The starting design is a 79-residue minibinder that rests mainly its second and third helices against the strands of its target, a PqqD family protein from Cystobacter.

Starting binder: NNMSEEEKAKIAKEFLKENEKAVKKLSKEAKDILLEFVIRLAKIFKNEPEVVKALKKVAKFLEKNGGGDYSEFVYFLLQ

Target: MSSQWRYTKTPDLRLRPLKEHGYLLVFTPSRPRLHWLNLNAWLIFELCDGKTEEQLRQAYVAAVSRKLSPEEAWSQLQAGLAQLERIDVVRKSEAKEVYI

Modelled complex:
Amino acid sequence: MSSQWRYTKTPDLRLRPLKEHGYLLVFTPSRPRLHWLNLNAWLIFELCDGKTEEQLRQAYVAAVSRKLSPEEAWSQLQAGLAQLERIDVVRKSEAKEVYI
Amino acid sequence: NNMSEEEKAKIAKEFLKENEKAVKKLSKEAKDILLEFVIRLAKIFKNEPEVVKALKKVAKFLEKNGGGDYSEFVYFLLQ
């Protein structure tokens, strides 16, 4: 129908898991700054592989369904995507129309 | 669902942890991992002065708040 945002990982990030503490260290050379992503933000970041916001919603809601209602998960996803974009850990772009 | 803008902002802040006090609570192992990561970044971005400057600030912060001896690392970064 209309254009949608797609979310990808910012290029040139440097990543280091702290698995025992449930954090992902992320360095953004463009800013330059070191960030700490908690488990939920880390999951949202991992899902940003070119998915649209709707695809992210479905994936995130399913992934956290044991702990959060769909409405809570959706609100977390929107807030998380906005924050990750603000610090340049993910980027959004308008989806192109299908070639056919 | 009626989650307020204040609640959304709180959730967004909880996703990121940049709190200086959080470093004091890290295990020794996690502090060592963080230091090793910063050293690796310094090697990768050696020729980018603004990145090196930021990494030196991180190293000094770890020295002050990490509870370990990071003096050799700080000396390396200041070369």

On helix 2, binder F37 lies against target R14, L15, R16, L25, F27 and L34, flanked by the binder's I33, L34, L41, I44 and F45. Helix 3 meets target F27 and P32, while the loop before helix 2 reaches target H21 and W36. Binder E29 and R40 sit near like charges, target E20 and R16 respectively. All structures and binding changes here are computed predictions, not experimental observations. Each round modifies the parent sequence, meaning the best design so far.

Round 1. What happens with K to E at position 17, V to M at position 23 and F to Y at position 37?

Result: The predicted effect is negative. In the parent sequence, K17 has no lasting target contact and V23 only grazes target W36, whereas F37 is central to the interface. That makes position 37 the likeliest cause, but the variant cannot be placed reliably on the target, and the three effects cannot be separated.

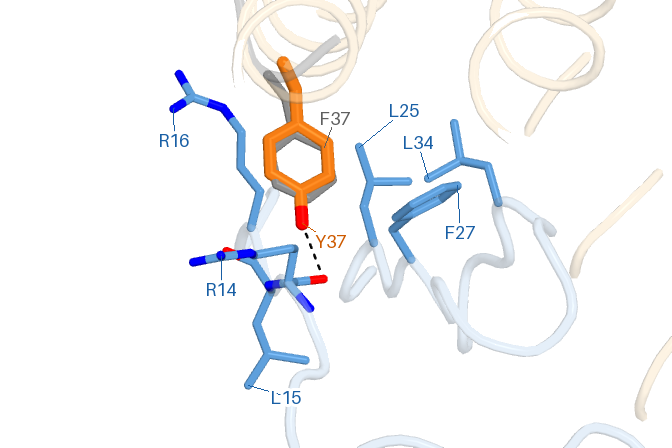
F to Y at position 37, with the old side chain gray, the new one orange, and target residues including L25, F27 and L34 blue. Each close-up shows one of several predicted models, with close polar atoms joined by dashes; a bond that most other predictions lack is treated as absent in the text.

Round 2. How does the binder fare with M to T at position 3, I to L at position 33 and F to R at position 45?

Result: It is predicted to bind more weakly, and its placement is uncertain. M3 makes no steady contact, but I33 rests on target R16 and L18, and F45 on target R14, F27 and P29. Arginine at 45 would trade an aromatic ring for a positive charge near target R14, plausibly contributing to the loss.

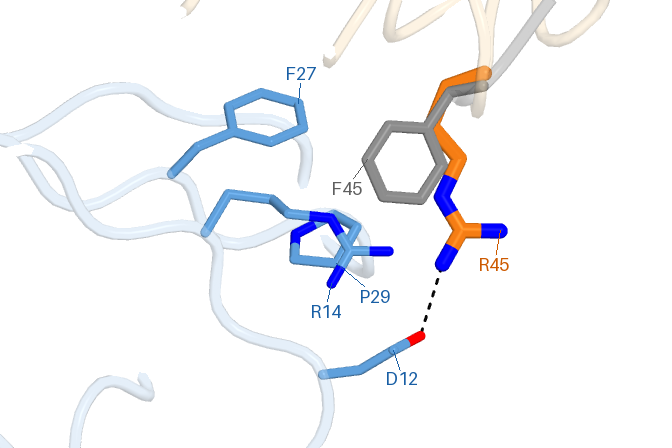
F to R at position 45, with target D12, R14, F27 and P29.

Round 3. What does F to Y at position 37 do alone?

Result: Predicted affinity is lower. Tyrosine adds only a hydroxyl, yet no dependable binding arrangement emerges. The surface formed by target L25, F27 and L34 may offer that polar group neither room nor a hydrogen-bond partner. This replacement could therefore account for round 1.

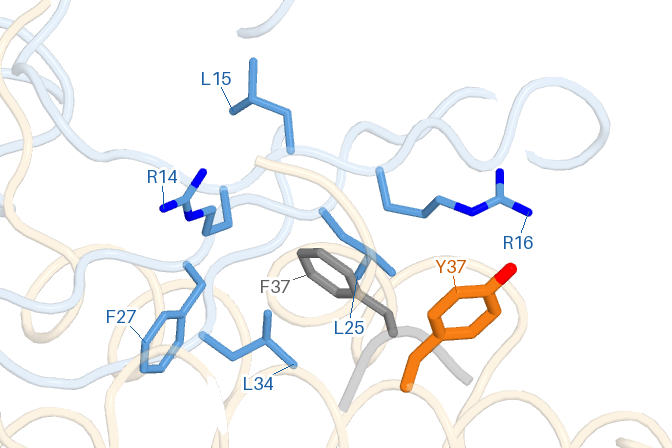
F to Y at position 37, overlaid on the parent's pose, with target R14, L25, F27 and L34.

Round 4. What follows from F to L at position 37, R to L at position 40 and L to Y at position 41?

Result: The combination is computed to be unfavorable, with no trustworthy pose. Removing R40 should ease repulsion from target R16. However, leucine at 37 offers less surface than the ring, and tyrosine must fit where L41 meets target R14 and F27. Disturbed packing may outweigh any electrostatic relief.

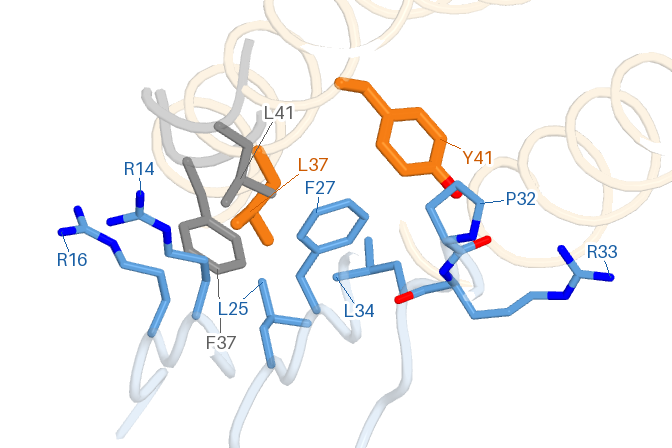
F to L at position 37 and L to Y at position 41, with target residues including R14, R16 and F27.

Round 5. What about F to I at position 15, I to W at position 33 and L to F at position 41?

Result: These replacements are predicted to destabilize the complex. F15, on helix 1, only brushes target W36, while I33 and L41 already lie against the target's strands. Larger rings there might crowd the interface, though the modelled complex is too uncertain to confirm it.

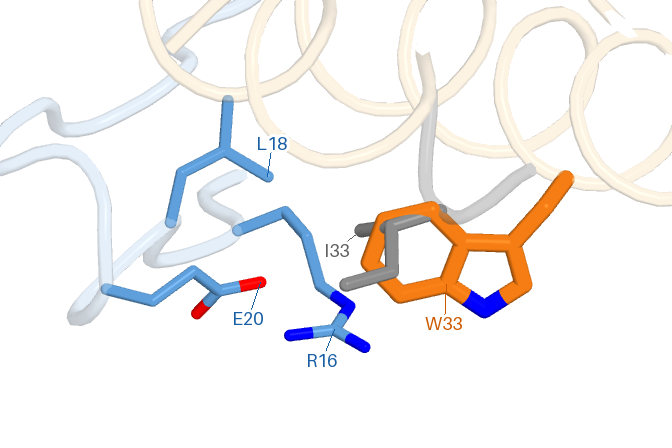
I to W at position 33, overlaid on the parent's pose, with target R16, L18 and E20.

Round 6. What happens with A to K at position 22, E to D at position 36 and A to Y at position 54?

Result: The variant is predicted to bind far more tightly and becomes the parent sequence. The binder shifts, and two positions that lacked steady contacts engage: K22 on helix 1 lies against target W36, and D36 on helix 2 forms a salt bridge with target R16. On helix 3, where A54 meets only target P32, Y54 also reaches F27, R33 and L34 and hydrogen-bonds to the target's L34 backbone. Tyrosine suits a site offering both packing surface and a polar partner, but any of the three replacements could contribute to the gain.

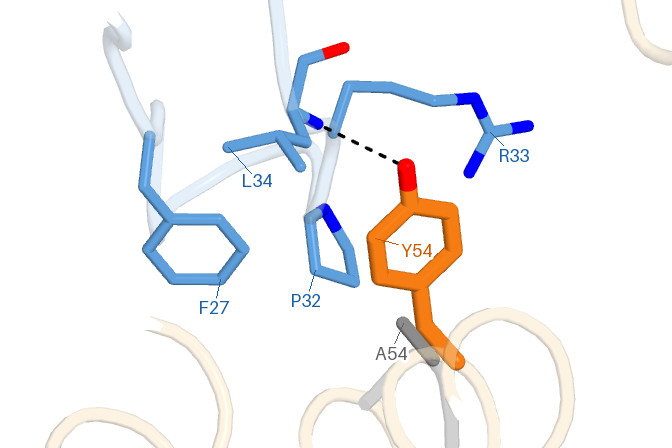
A to Y at position 54, with target F27, P32, R33 and L34.

Round 7. How does F to I at position 37 affect binding?

Result: Predicted affinity is much lower, and the binder has no reliable placement. Isoleucine is hydrophobic but smaller and branched near the backbone. It probably cannot reproduce the flat ring's fit across the target's strands.

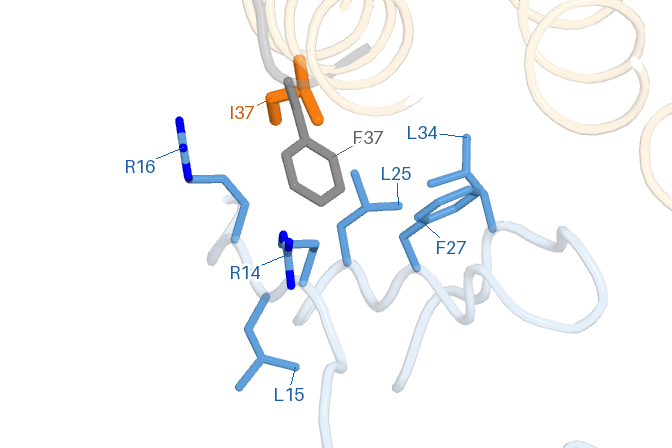
F to I at position 37, with target R14, L15, R16, L25, F27 and L34.

Round 8. What does A to G at position 30 do?

Result: The predicted effect is positive, and G30 is carried forward. Early in helix 2, A30 lightly touches target L18 and H21; glycine does the same and also grazes target E20. Losing the methyl group might let the helix settle more comfortably, but these faint contacts do not explain the gain.

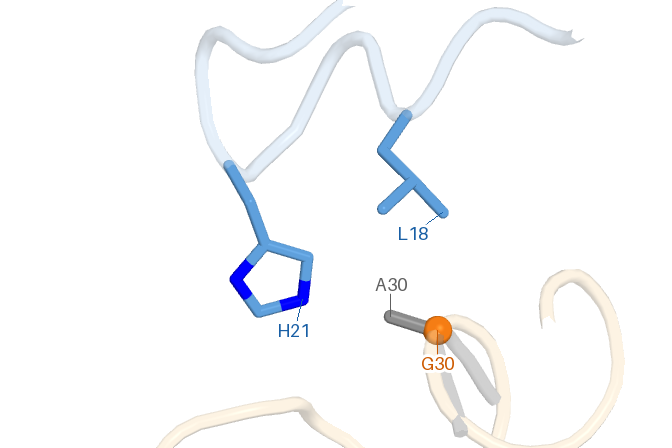
A to G at position 30, with target L18 and H21.

Round 9. What follows from L to S at position 26, S to N at position 27 and F to W at position 37?

Result: The set is computed to be strongly unfavorable, leaving the pose unresolved. In the parent's loop, L26 rests on target H21 and W36, and S27 hydrogen-bonds to H21 through both side chain and backbone. Altering that loop while enlarging the central ring may disturb two anchoring points at once.

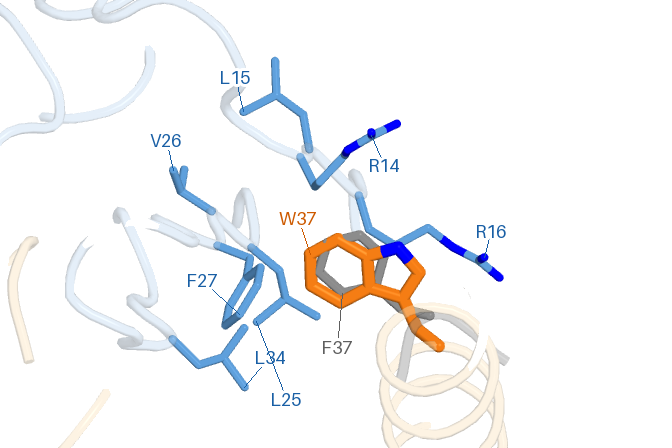
F to W at position 37, with target residues including L25, V26 and F27.

Round 10. How does the binder fare with I to E at position 33, F to R at position 37 and Y to E at position 54?

Result: It is predicted to bind far more weakly, in a different pose. Neither glutamate keeps a steady contact. R37 leaves the phenylalanine's site, hydrogen-bonds to the backbone of target P32 and lies against the like-charged target R33. Charged side chains appear to be poor substitutes for this largely nonpolar packing.

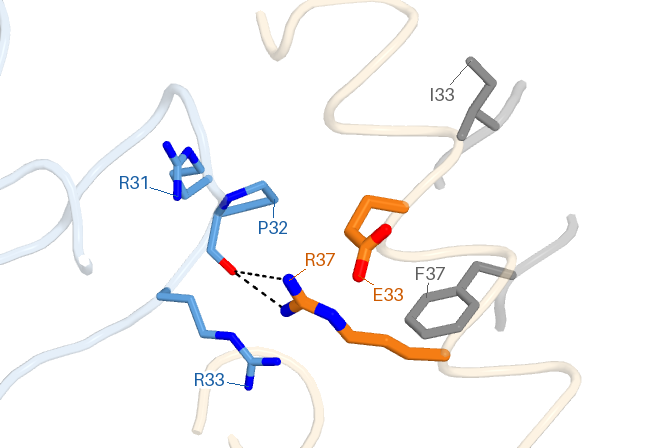
F to R at position 37 and I to E at position 33, with the old binder overlaid on the new pose beside target R31, P32 and R33.

Round 11. What does L to A at position 26 do?

Result: The predicted effect is strongly negative. Where leucine covers target H21 and W36, alanine scarcely reaches W36. The binder shifts, its V23 loses target W36, and its F15 picks up target Q76. This single replacement suggests that leucine's bulk holds the loop end of the interface in place.

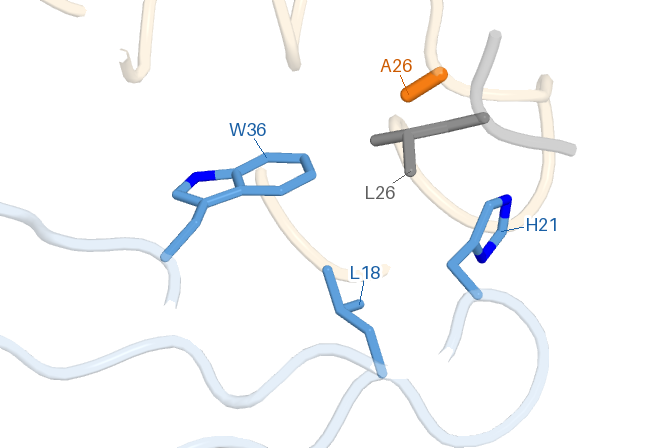
L to A at position 26, with target L18, H21 and W36.

Round 12. What about K to I at position 22, I to V at position 33 and F to W at position 37?

Result: Predicted affinity is lower. I22 keeps target W36 and adds Y23, while W37 keeps the phenylalanine's partners and adds target V26. But the pose shifts, the shorter V33 loses target R16, and binder D36 loses its salt bridge to that arginine. Those losses may outweigh both the added packing and the separation of binder E29 from target E20.

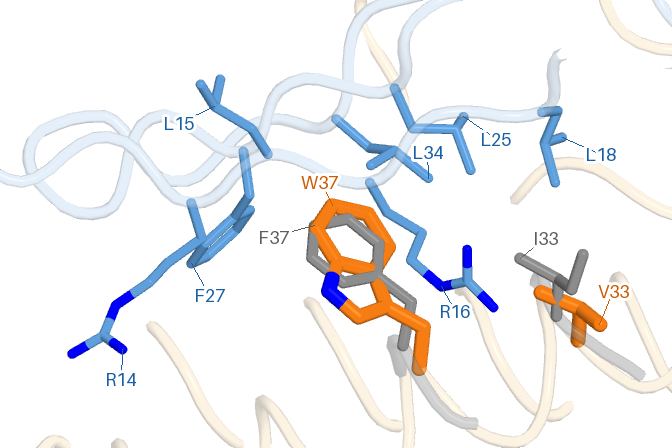
F to W at position 37 and I to V at position 33, with target residues including R16, L18 and F27.

Round 13. How does N to A at position 19 affect binding?

Result: Predicted affinity is essentially unchanged, and the parent sequence keeps N19. Alanine gives up a hydrogen bond from helix 1 to target W36. That bond apparently adds little, perhaps because water can satisfy the same groups.

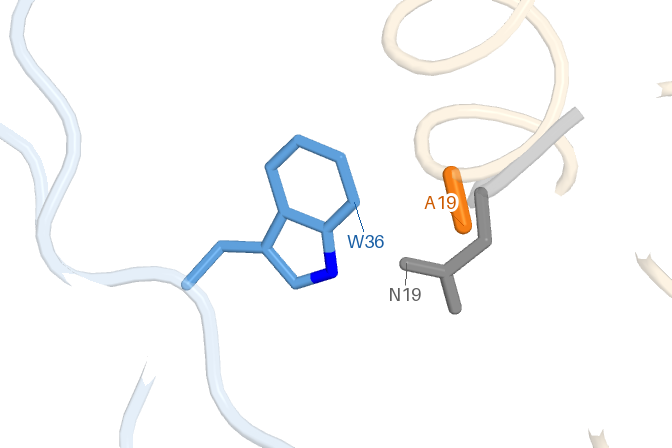
N to A at position 19, with target W36.

Round 14. What happens with N to K at position 19, S to L at position 27 and L to Q at position 41?

Result: Together they are predicted to destabilize the complex greatly. K19 loses the bond to target W36, and L27 exchanges hydrogen bonds to target H21 for contact with W36. Q41 still meets target R14 and F27, adding a hydrogen bond to R14. As the binder shifts, its L55 and L77 gain contacts, but K22 leaves target W36 and D36 loses its salt bridge. Given round 13, positions 27 and 41 are likelier causes than 19.

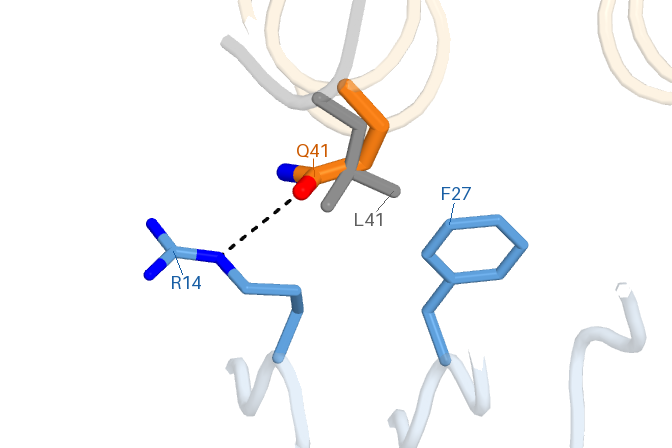
L to Q at position 41, with target R14 and F27.

Round 15. What follows from I to K at position 39, R to D at position 40 and G to L at position 67?

Result: Predicted affinity is higher, and all three enter the parent sequence. On helix 2, D40 turns a like-charge encounter with target R16 into a salt bridge. Positions 39 and 67 have no steady target contact before or after, so the charge reversal is the most plausible explanation, although it is not tested alone.

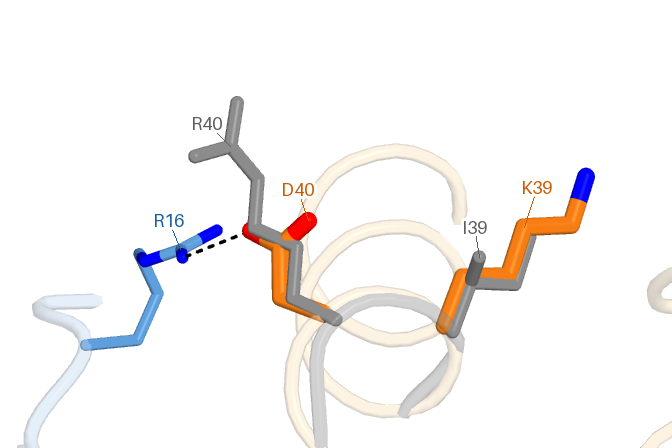
R to D at position 40 and I to K at position 39, with target R16.

Round 16. What about L to N at position 26, F to W at position 37 and E to F at position 50?

Result: The variant is predicted to bind much more weakly and cannot be positioned with confidence. E50, on helix 3, only skims target P32. The loss more likely reflects a polar residue replacing L26 against target H21 and W36, the larger ring at 37, or both.

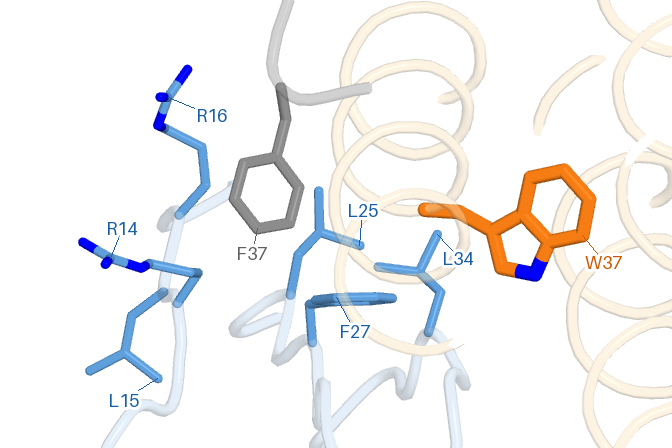
F to W at position 37, overlaid on the parent's pose, with target R14, R16, L25 and F27.

Round 17. What does V to A at position 51 do?

Result: The predicted effect is about neutral, so V51 stays. Valine on helix 3 rests on target F27, whereas alanine only grazes F27 and P32. Binder F37 also loses target F27, while binder F15 gains target L34, which may compensate.

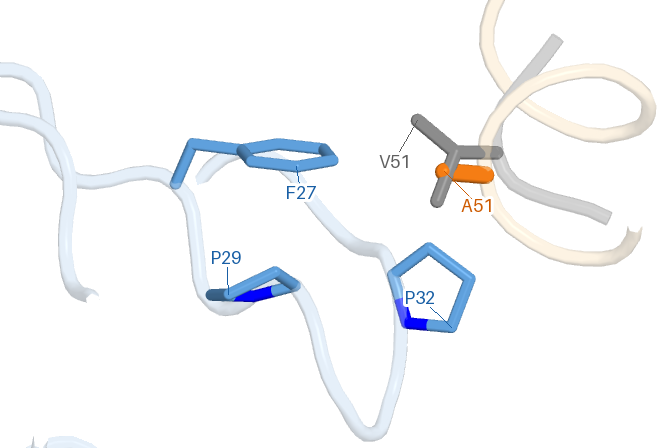
V to A at position 51, with target F27, P29 and P32.

The best design overall comes from round 15 and is predicted to bind far more tightly than the start. It carries K22, D36 and Y54 from round 6, G30 from round 8, and K39, D40 and L67 from round 15.

Final binder: NNMSEEEKAKIAKEFLKENEKKVKKLSKEGKDILLDFVKDLAKIFKNEPEVVKYLKKVAKFLEKNGLGDYSEFVYFLLQ

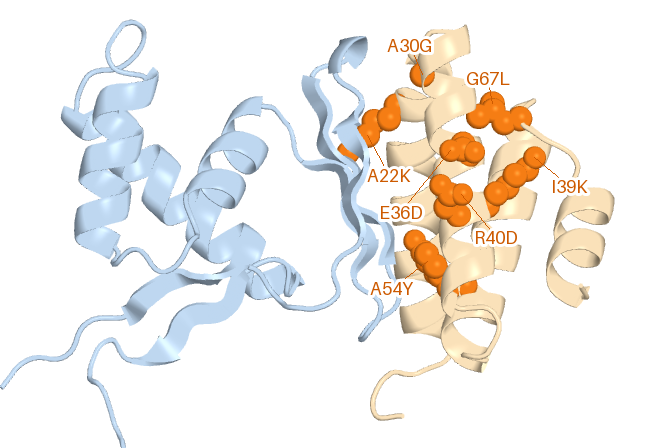
The final complex, with the target pale blue, the binder pale orange and side chains that differ from the start as orange spheres.

Against this target, the predictions favor phenylalanine at binder position 37, lying across the strands and flanked by hydrophobic residues at 33, 34, 41, 44 and 45. They favor leucine at 26 against target H21 and W36, and glycine over alanine at 30. Combined replacements also support a hydrogen-bonding serine at 27, tyrosine at 54 reaching the target's L34 backbone, a long side chain at 22 against target W36, and an acidic partner for target R16, supplied by D40 in the final design. Positions 19 and 51 tolerate alanine.

The predictions argue against adding a hydroxyl at 37, exchanging that ring for isoleucine, or shrinking L26. With less certainty, since these changes come only in combinations, they also disfavor leucine or tryptophan at 37, charges at the packing positions 33, 37, 45 and 54, and a positive charge facing target R16.